Side-chain swaps in a nanobody against an Lrp/AsnC family regulator

The target was an Lrp/AsnC family transcriptional regulator from Bacteroidales: MDKTDKIILNALQKDAKQNMKVLADELNLSKSPLYDRVKRLESDGYISHYAAIVNKDKIGKPLVVFCRLALLVHEHENYARFVNEIVQLEEVVECYSIGGEYELLIKIVLEDLDAYDKFRFEKLTRINGIAKINSSITIRELKNTTYIKL

The starting nanobody, numbered sequentially along its chain, was: QVQLVESGGGLVQAGGSLRLSCAASGRVFEIAAIGWFRQAPGKEREIVGAIDFRRPEIYYADSVRGRVTISRDYAQNTVYLQMNSLKPEDTAVYYCAARTVPGVLSRFKAEKADYWGQGTQVTVSS

Predicted starting complex, target first:
Amino acid sequence: MDKTDKIILNALQKDAKQNMKVLADELNLSKSPLYDRVKRLESDGYISHYAAIVNKDKIGKPLVVFCRLALLVHEHENYARFVNEIVQLEEVVECYSIGGEYELLIKIVLEDLDAYDKFRFEKLTRINGIAKINSSITIRELKNTTYIKL
Amino acid sequence: QVQLVESGGGLVQAGGSLRLSCAASGRVFEIAAIGWFRQAPGKEREIVGAIDFRRPEIYYADSVRGRVTISRDYAQNTVYLQMNSLKPEDTAVYYCAARTVPGVLSRFKAEKADYWGQGTQVTVSS
């Protein structure tokens, strides 16, 4: 990945629907070489996907909760089942394997605290193998970006 | 390492349906995406569609759009290709392939696959 590719990636991370002619002109490229570079970045996996980012407040789901989950069982097959059950929950938008006292860190997006209480009791506690749930309820979102400057 | 096994191929009349299965085993957590490819006699492998393992995204090639559906069974670690309204030109060996490096699904080319199944024959008669 050369300097031109890095400039393209920085630009696309900010706005993937931008005017590609303008970007090409800034790089002293015509549109065809620019599109060839973008296609390679997509195919090689430097760009993993494209998606719109919703405004959580406007869609009525402003509450973000981070939960750390500890498992009762150490067997590999139980871990895989546990992960499969967690990742299928629509409220769970991120799920990470972590080290230390807990096995998973999840990010949950919900309407409000009543919805979180219901989610905890009706979905999380029904999953066999949870030993501990440690929740951090966010108060205010101070920074949330997907941009990684190259 | 990841192992992929296809099943569900066979002979079917034009207009018929088949469901192909791709059972994954081994280090399944390494999979970023699974793609369905096909290879007709004398032709290169071409993508039919793909499913991302970490995001709710599915891609279908234009040649099959509207006639196929890809789905995933998390409990069985299996990806399905449901094919409907089959045509004689759909006759091919169908392969599932996995890549471990994320990428745009519509750009999932055969050379980006890290693991391949052995293939299953689909034959569509007139």

All structures and binding outcomes here were predicted by computation, and none was tested experimentally.

For G103D, in CDR3, predicted binding weakened sharply relative to the starting design, which remained the template, meaning the best design so far. Binder Gly103 had lain lightly against target Glu42, Gly45, Ile47 and Ser48, and the aspartate variant could not be placed reliably. A carboxylate so near target Glu42 may have been repelled.

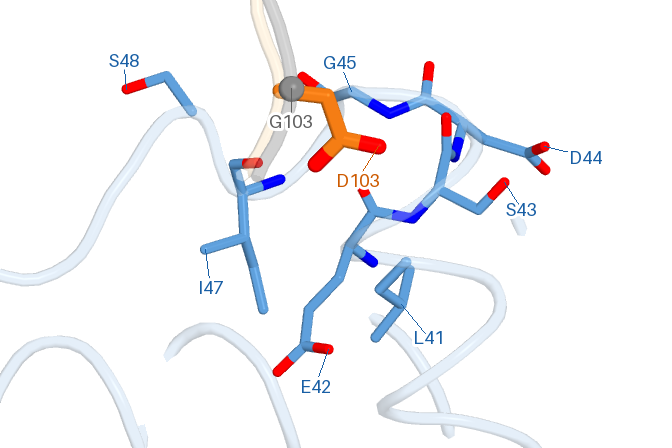
G103D overlaid on the earlier pose, with the old residue in gray, the new one in orange, and target residues including Glu42, Gly45, Ile47 and Ser48 in blue. Dashes in these pictures mark polar contacts in a single prediction; only those that persist from model to model count as bonds in the text.

Predicted engagement of the target by the V101Y variant waned, and the swap was dropped. In CDR3, Val101 had only grazed target Asp44 and Gly45, whereas tyrosine packed against both and hydrogen-bonded to the backbone of target Ser43. However, binder Arg99 lost its own bond to that backbone, and framework Tyr74 lost its hydrogen bond and packing with target Asn84. The larger ring apparently cost more than it added.

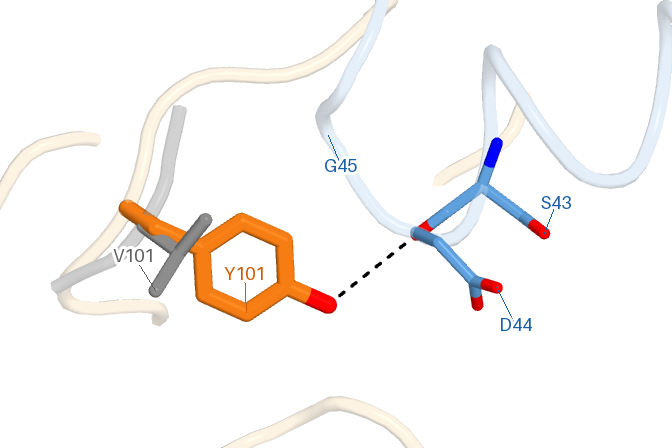
V101Y beside target Ser43, Asp44 and Gly45.

Given G103I, the binder was expected to bind about as well as before, so the template stayed. Isoleucine rested against target Ser43, and binder Val104 reached target Ile47. In exchange, binder Arg99 and Val104 lost their hydrogen bonds to the target backbone at Ser43 and Glu42, respectively. The added packing and lost bonds may have canceled out.

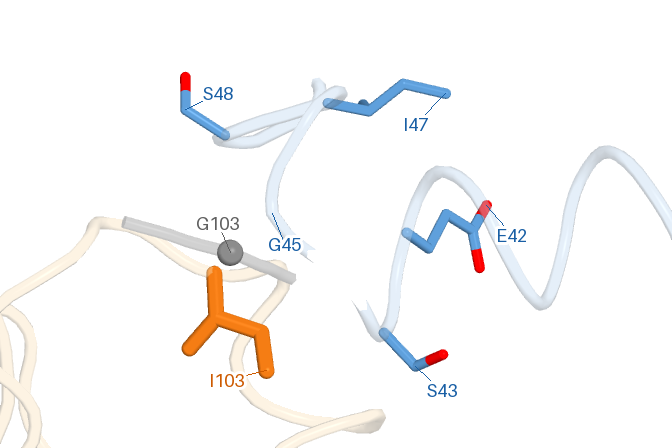
G103I with target Glu42, Ser43, Gly45, Ile47 and Ser48.

With R55H in CDR2 and V104K in CDR3, predicted binding fell far below that of the template, and neither was kept. Binder Arg55 had packed and hydrogen-bonded with target His49. Binder Val104 had lain against target Glu42 and Tyr50, sharing a backbone hydrogen bond with the former. No dependable pose emerged, and the damage could not be assigned to either swap alone.

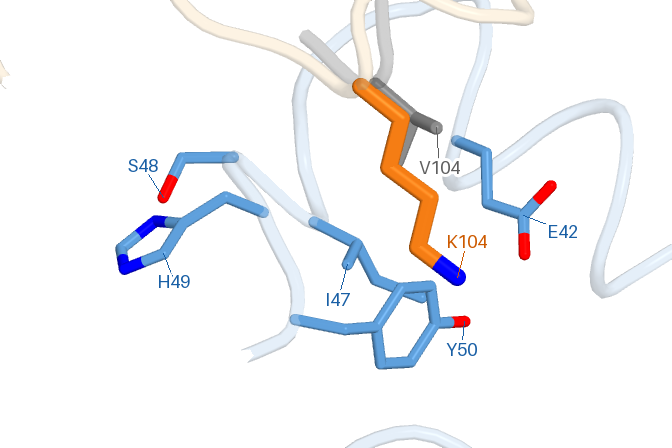
V104K overlaid on the earlier pose, near target Glu42, Ile47 and Tyr50.

Modelled engagement by the G103P variant intensified, making it the new template. Like glycine, proline only brushed the target, but its binder neighbors settled in, Val101 against target Gly45 and Val104 against target Ile47. Less favorably, binder Lys112 stopped packing against target Ser43, and binder Arg107 came near the like charge of target Lys39. Proline restricts the backbone, so it may have held CDR3 in a shape suited to this surface.

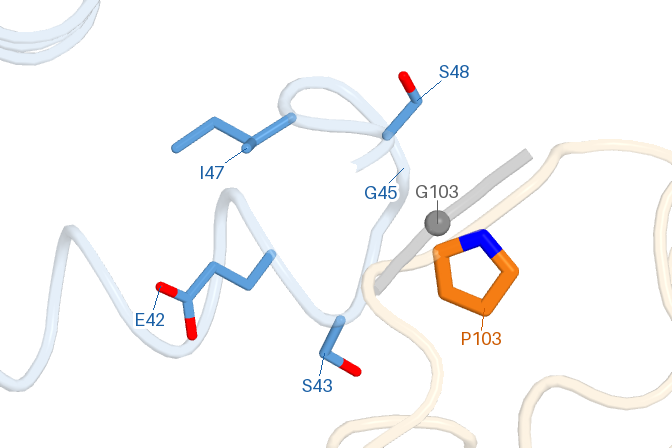
G103P with target Glu42, Ser43, Gly45, Ile47 and Ser48.

Once given R107I, the binder was predicted to bind far worse, and the swap was discarded. Arg107 in CDR3 had stretched along target Lys39, Glu42 and Ser43, forming a salt bridge with the glutamate. The isoleucine variant had no well-defined placement, plausibly because a short hydrocarbon side chain supplied neither the reach nor the charge.

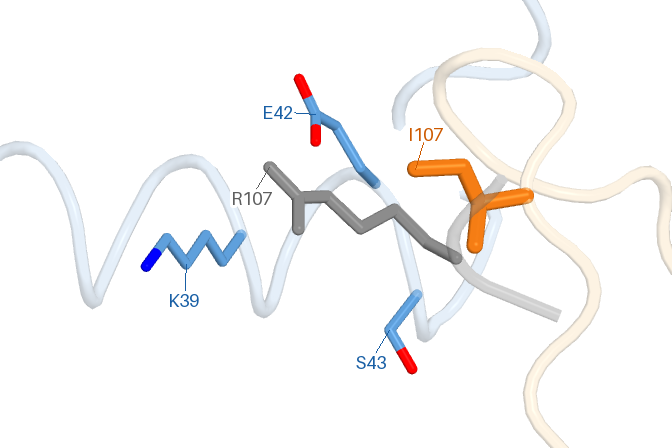
R107I overlaid on the earlier pose, near target Lys39, Glu42 and Ser43.

For R55Q, computed binding weakened greatly relative to the template, which kept its arginine. Binder Arg55 had been resting against target His49, here without a hydrogen bond, and glutamine left the pose uncertain. That modest contact did not readily explain so large a drop.

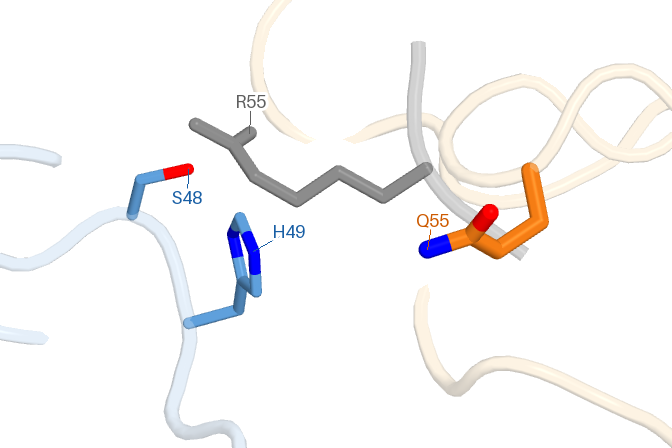
R55Q beside target Ser48 and His49.

Predicted engagement by the P102Y variant waned steeply, so proline stayed at this CDR3 position. Both side chains packed against target Ser48, leaving the result unexplained by contacts. Losing proline's constraint on the loop was one possible cause.

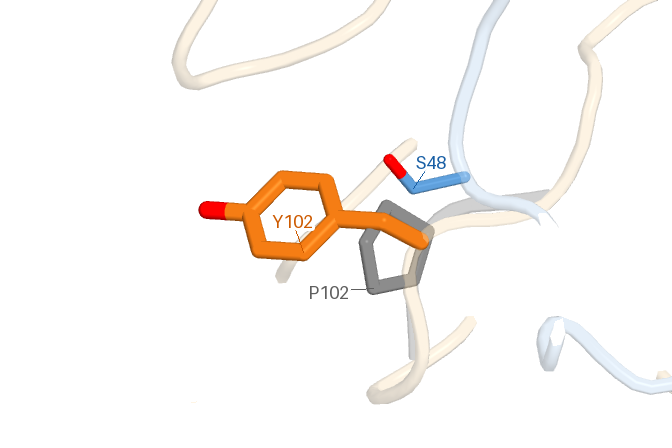
P102Y beside target Ser48.

Given R107H and K112N together in CDR3, the binder was expected to bind much worse, and both were set aside. Binder Arg107 and Lys112 had formed salt bridges with target Glu42 and Asp44, respectively. With largely neutral replacements, no reliable complex was obtained. Lost charge pairing was a likely reason, though the share of each swap was unknown.

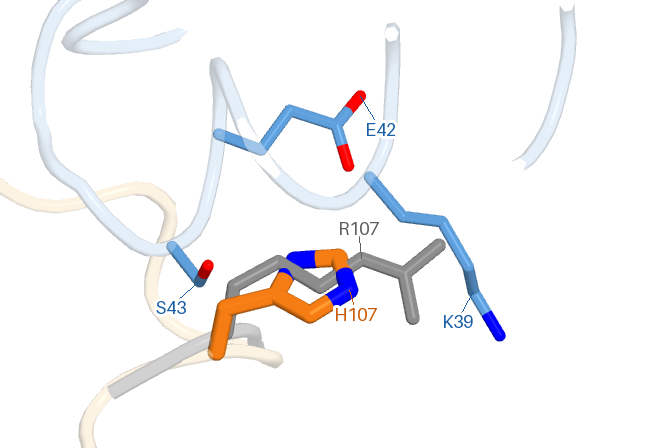
R107H with target Lys39, Glu42 and Ser43.

With F29L in CDR1 and K109E in CDR3, predicted binding improved, and both entered the template. Binder Phe29 had made no steady contact, whereas leucine nestled against target Tyr79, Ala80 and Val83, a largely hydrophobic helical patch. Binder Glu109 packed against target Ser43, which lysine had only skimmed. Binder Lys112 also gained a hydrogen bond to that serine and packed against it and target Asp44. Either swap, or both, could have produced the gain.

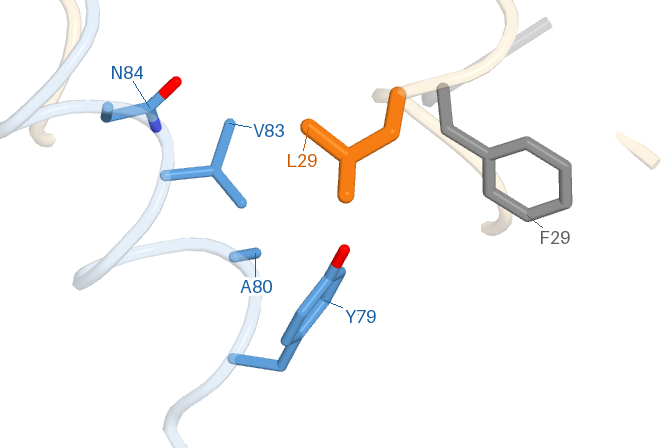
F29L with target Tyr79, Ala80, Val83 and Asn84.

Modelled engagement by the variant carrying L29R and V104N fell away sharply, leaving the template unchanged. Binder Leu29 had covered the helical patch, while binder Val104 had sat against target Glu42, Ile47 and Tyr50. The variant found no convincing pose. Polar side chains probably suited these largely nonpolar contacts poorly, but the two effects were not separated.

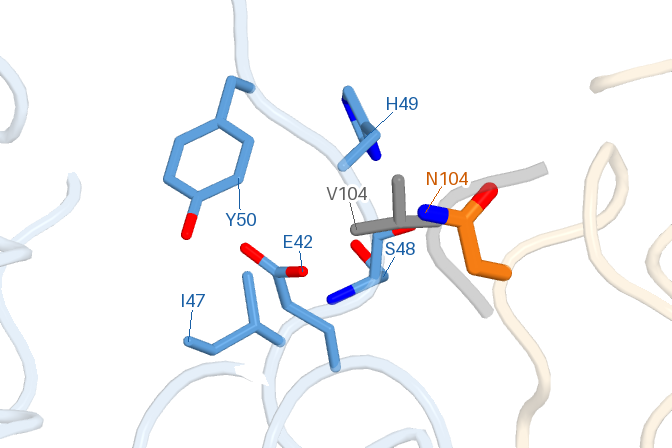
V104N near target Glu42, Ile47 and Tyr50.

When given P103R, the binder was predicted to bind far worse, and proline was retained. Binder Pro103 had by now been packing against target Ser43, and with arginine the complex could not be modelled confidently. Since aspartate had also fared badly here while isoleucine was tolerated, the site seemed to disfavor charge of either sign.

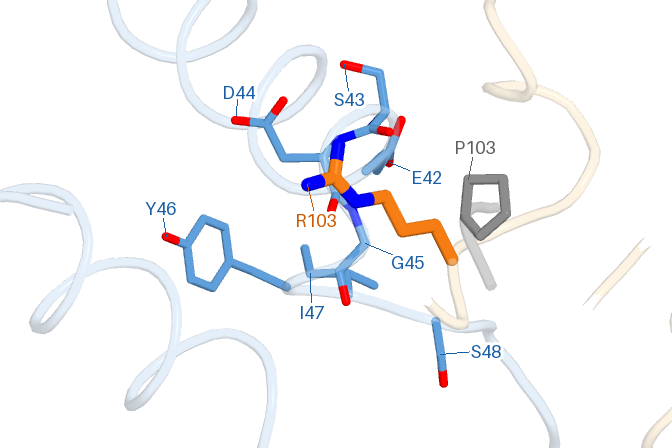
P103R overlaid on the earlier pose, along target Glu42 through Ser48.

For R55D, predicted binding weakened severely relative to the template, and the swap was not kept. In this template, binder Arg55 had both packed and hydrogen-bonded with target His49. The aspartate variant lacked a trustworthy pose, perhaps because a short, charged side chain could not lie comfortably against the histidine ring.

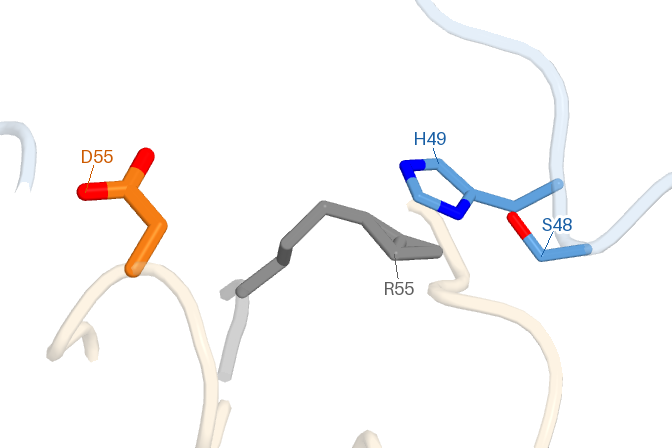
R55D beside target Ser48 and His49.

Predicted engagement by the R55Q variant, now made on the template carrying Leu29 and Glu109, intensified, and the swap was adopted. Glutamine gave up the hydrogen bond to target His49 but kept the packing, and framework Asn77 gained a hydrogen bond to target Asn84. The same swap had been very harmful earlier, so its effect depended on the background. The contacts added in between may have steadied the complex enough to accommodate it.

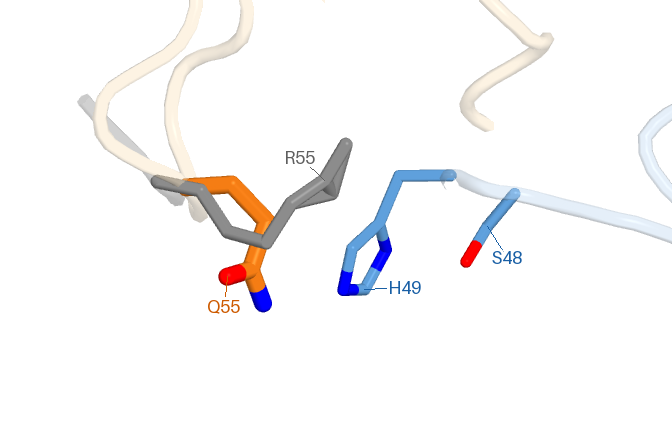
R55Q with target Ser48 and His49.

Given V28M and L29Q in CDR1, the binder was expected to bind far worse, and neither was carried forward. Binder Val28 had scarcely reached target Ala80, while binder Leu29 had packed against target Tyr79, Ala80 and Val83. The variant could not be positioned with confidence. Losing leucine's hydrophobic contact was a plausible cause, although methionine may have contributed.

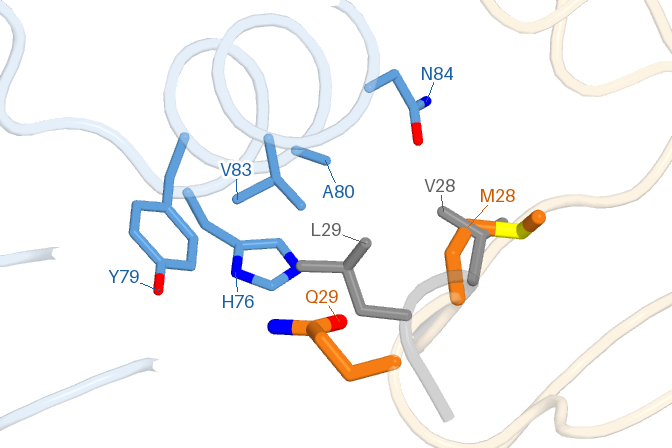
V28M and L29Q overlaid on the earlier pose, near target Tyr79, Ala80 and Val83.

The best design carried F29L, R55Q, G103P and K109E. It had a confidently modelled interface and was predicted to bind far better than the start. Its sequence was: QVQLVESGGGLVQAGGSLRLSCAASGRVLEIAAIGWFRQAPGKEREIVGAIDFRQPEIYYADSVRGRVTISRDYAQNTVYLQMNSLKPEDTAVYYCAARTVPPVLSRFEAEKADYWGQGTQVTVSS

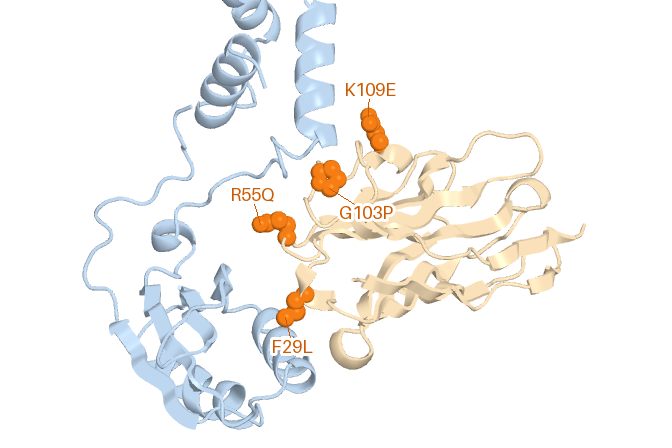
The final complex, with the target in pale blue, the binder in pale orange, and side chains that differ from the start as orange spheres.

Overall, the predictions favored a binder that held two areas of the target. Around target Glu42 to Tyr50, they favored positive side chains at binder positions 107 and 112 to pair with target Glu42 and Asp44, with binder Arg99 bonding to the target backbone. Compact nonpolar residues suited the CDR3 stretch of Val101, Pro102, Pro103 and Val104. Binder Glu109 lay against target Ser43, and binder position 55 needed to pack against target His49, with glutamine preferred to arginine only once binder Leu29 and Glu109 were present. On the helix spanning target Tyr79 to Gln88, the favored design placed an aliphatic side chain at binder position 29, with framework Tyr74 and Asn77 bonding to target Asn84.

The predictions argued against charge at binder position 103, tyrosine at 101 or 102, aspartate at 55 and loss of Arg107. Polar replacements at binder positions 29 and 104 and loss of Lys112 also looked unfavorable, though these were seen only in paired swaps.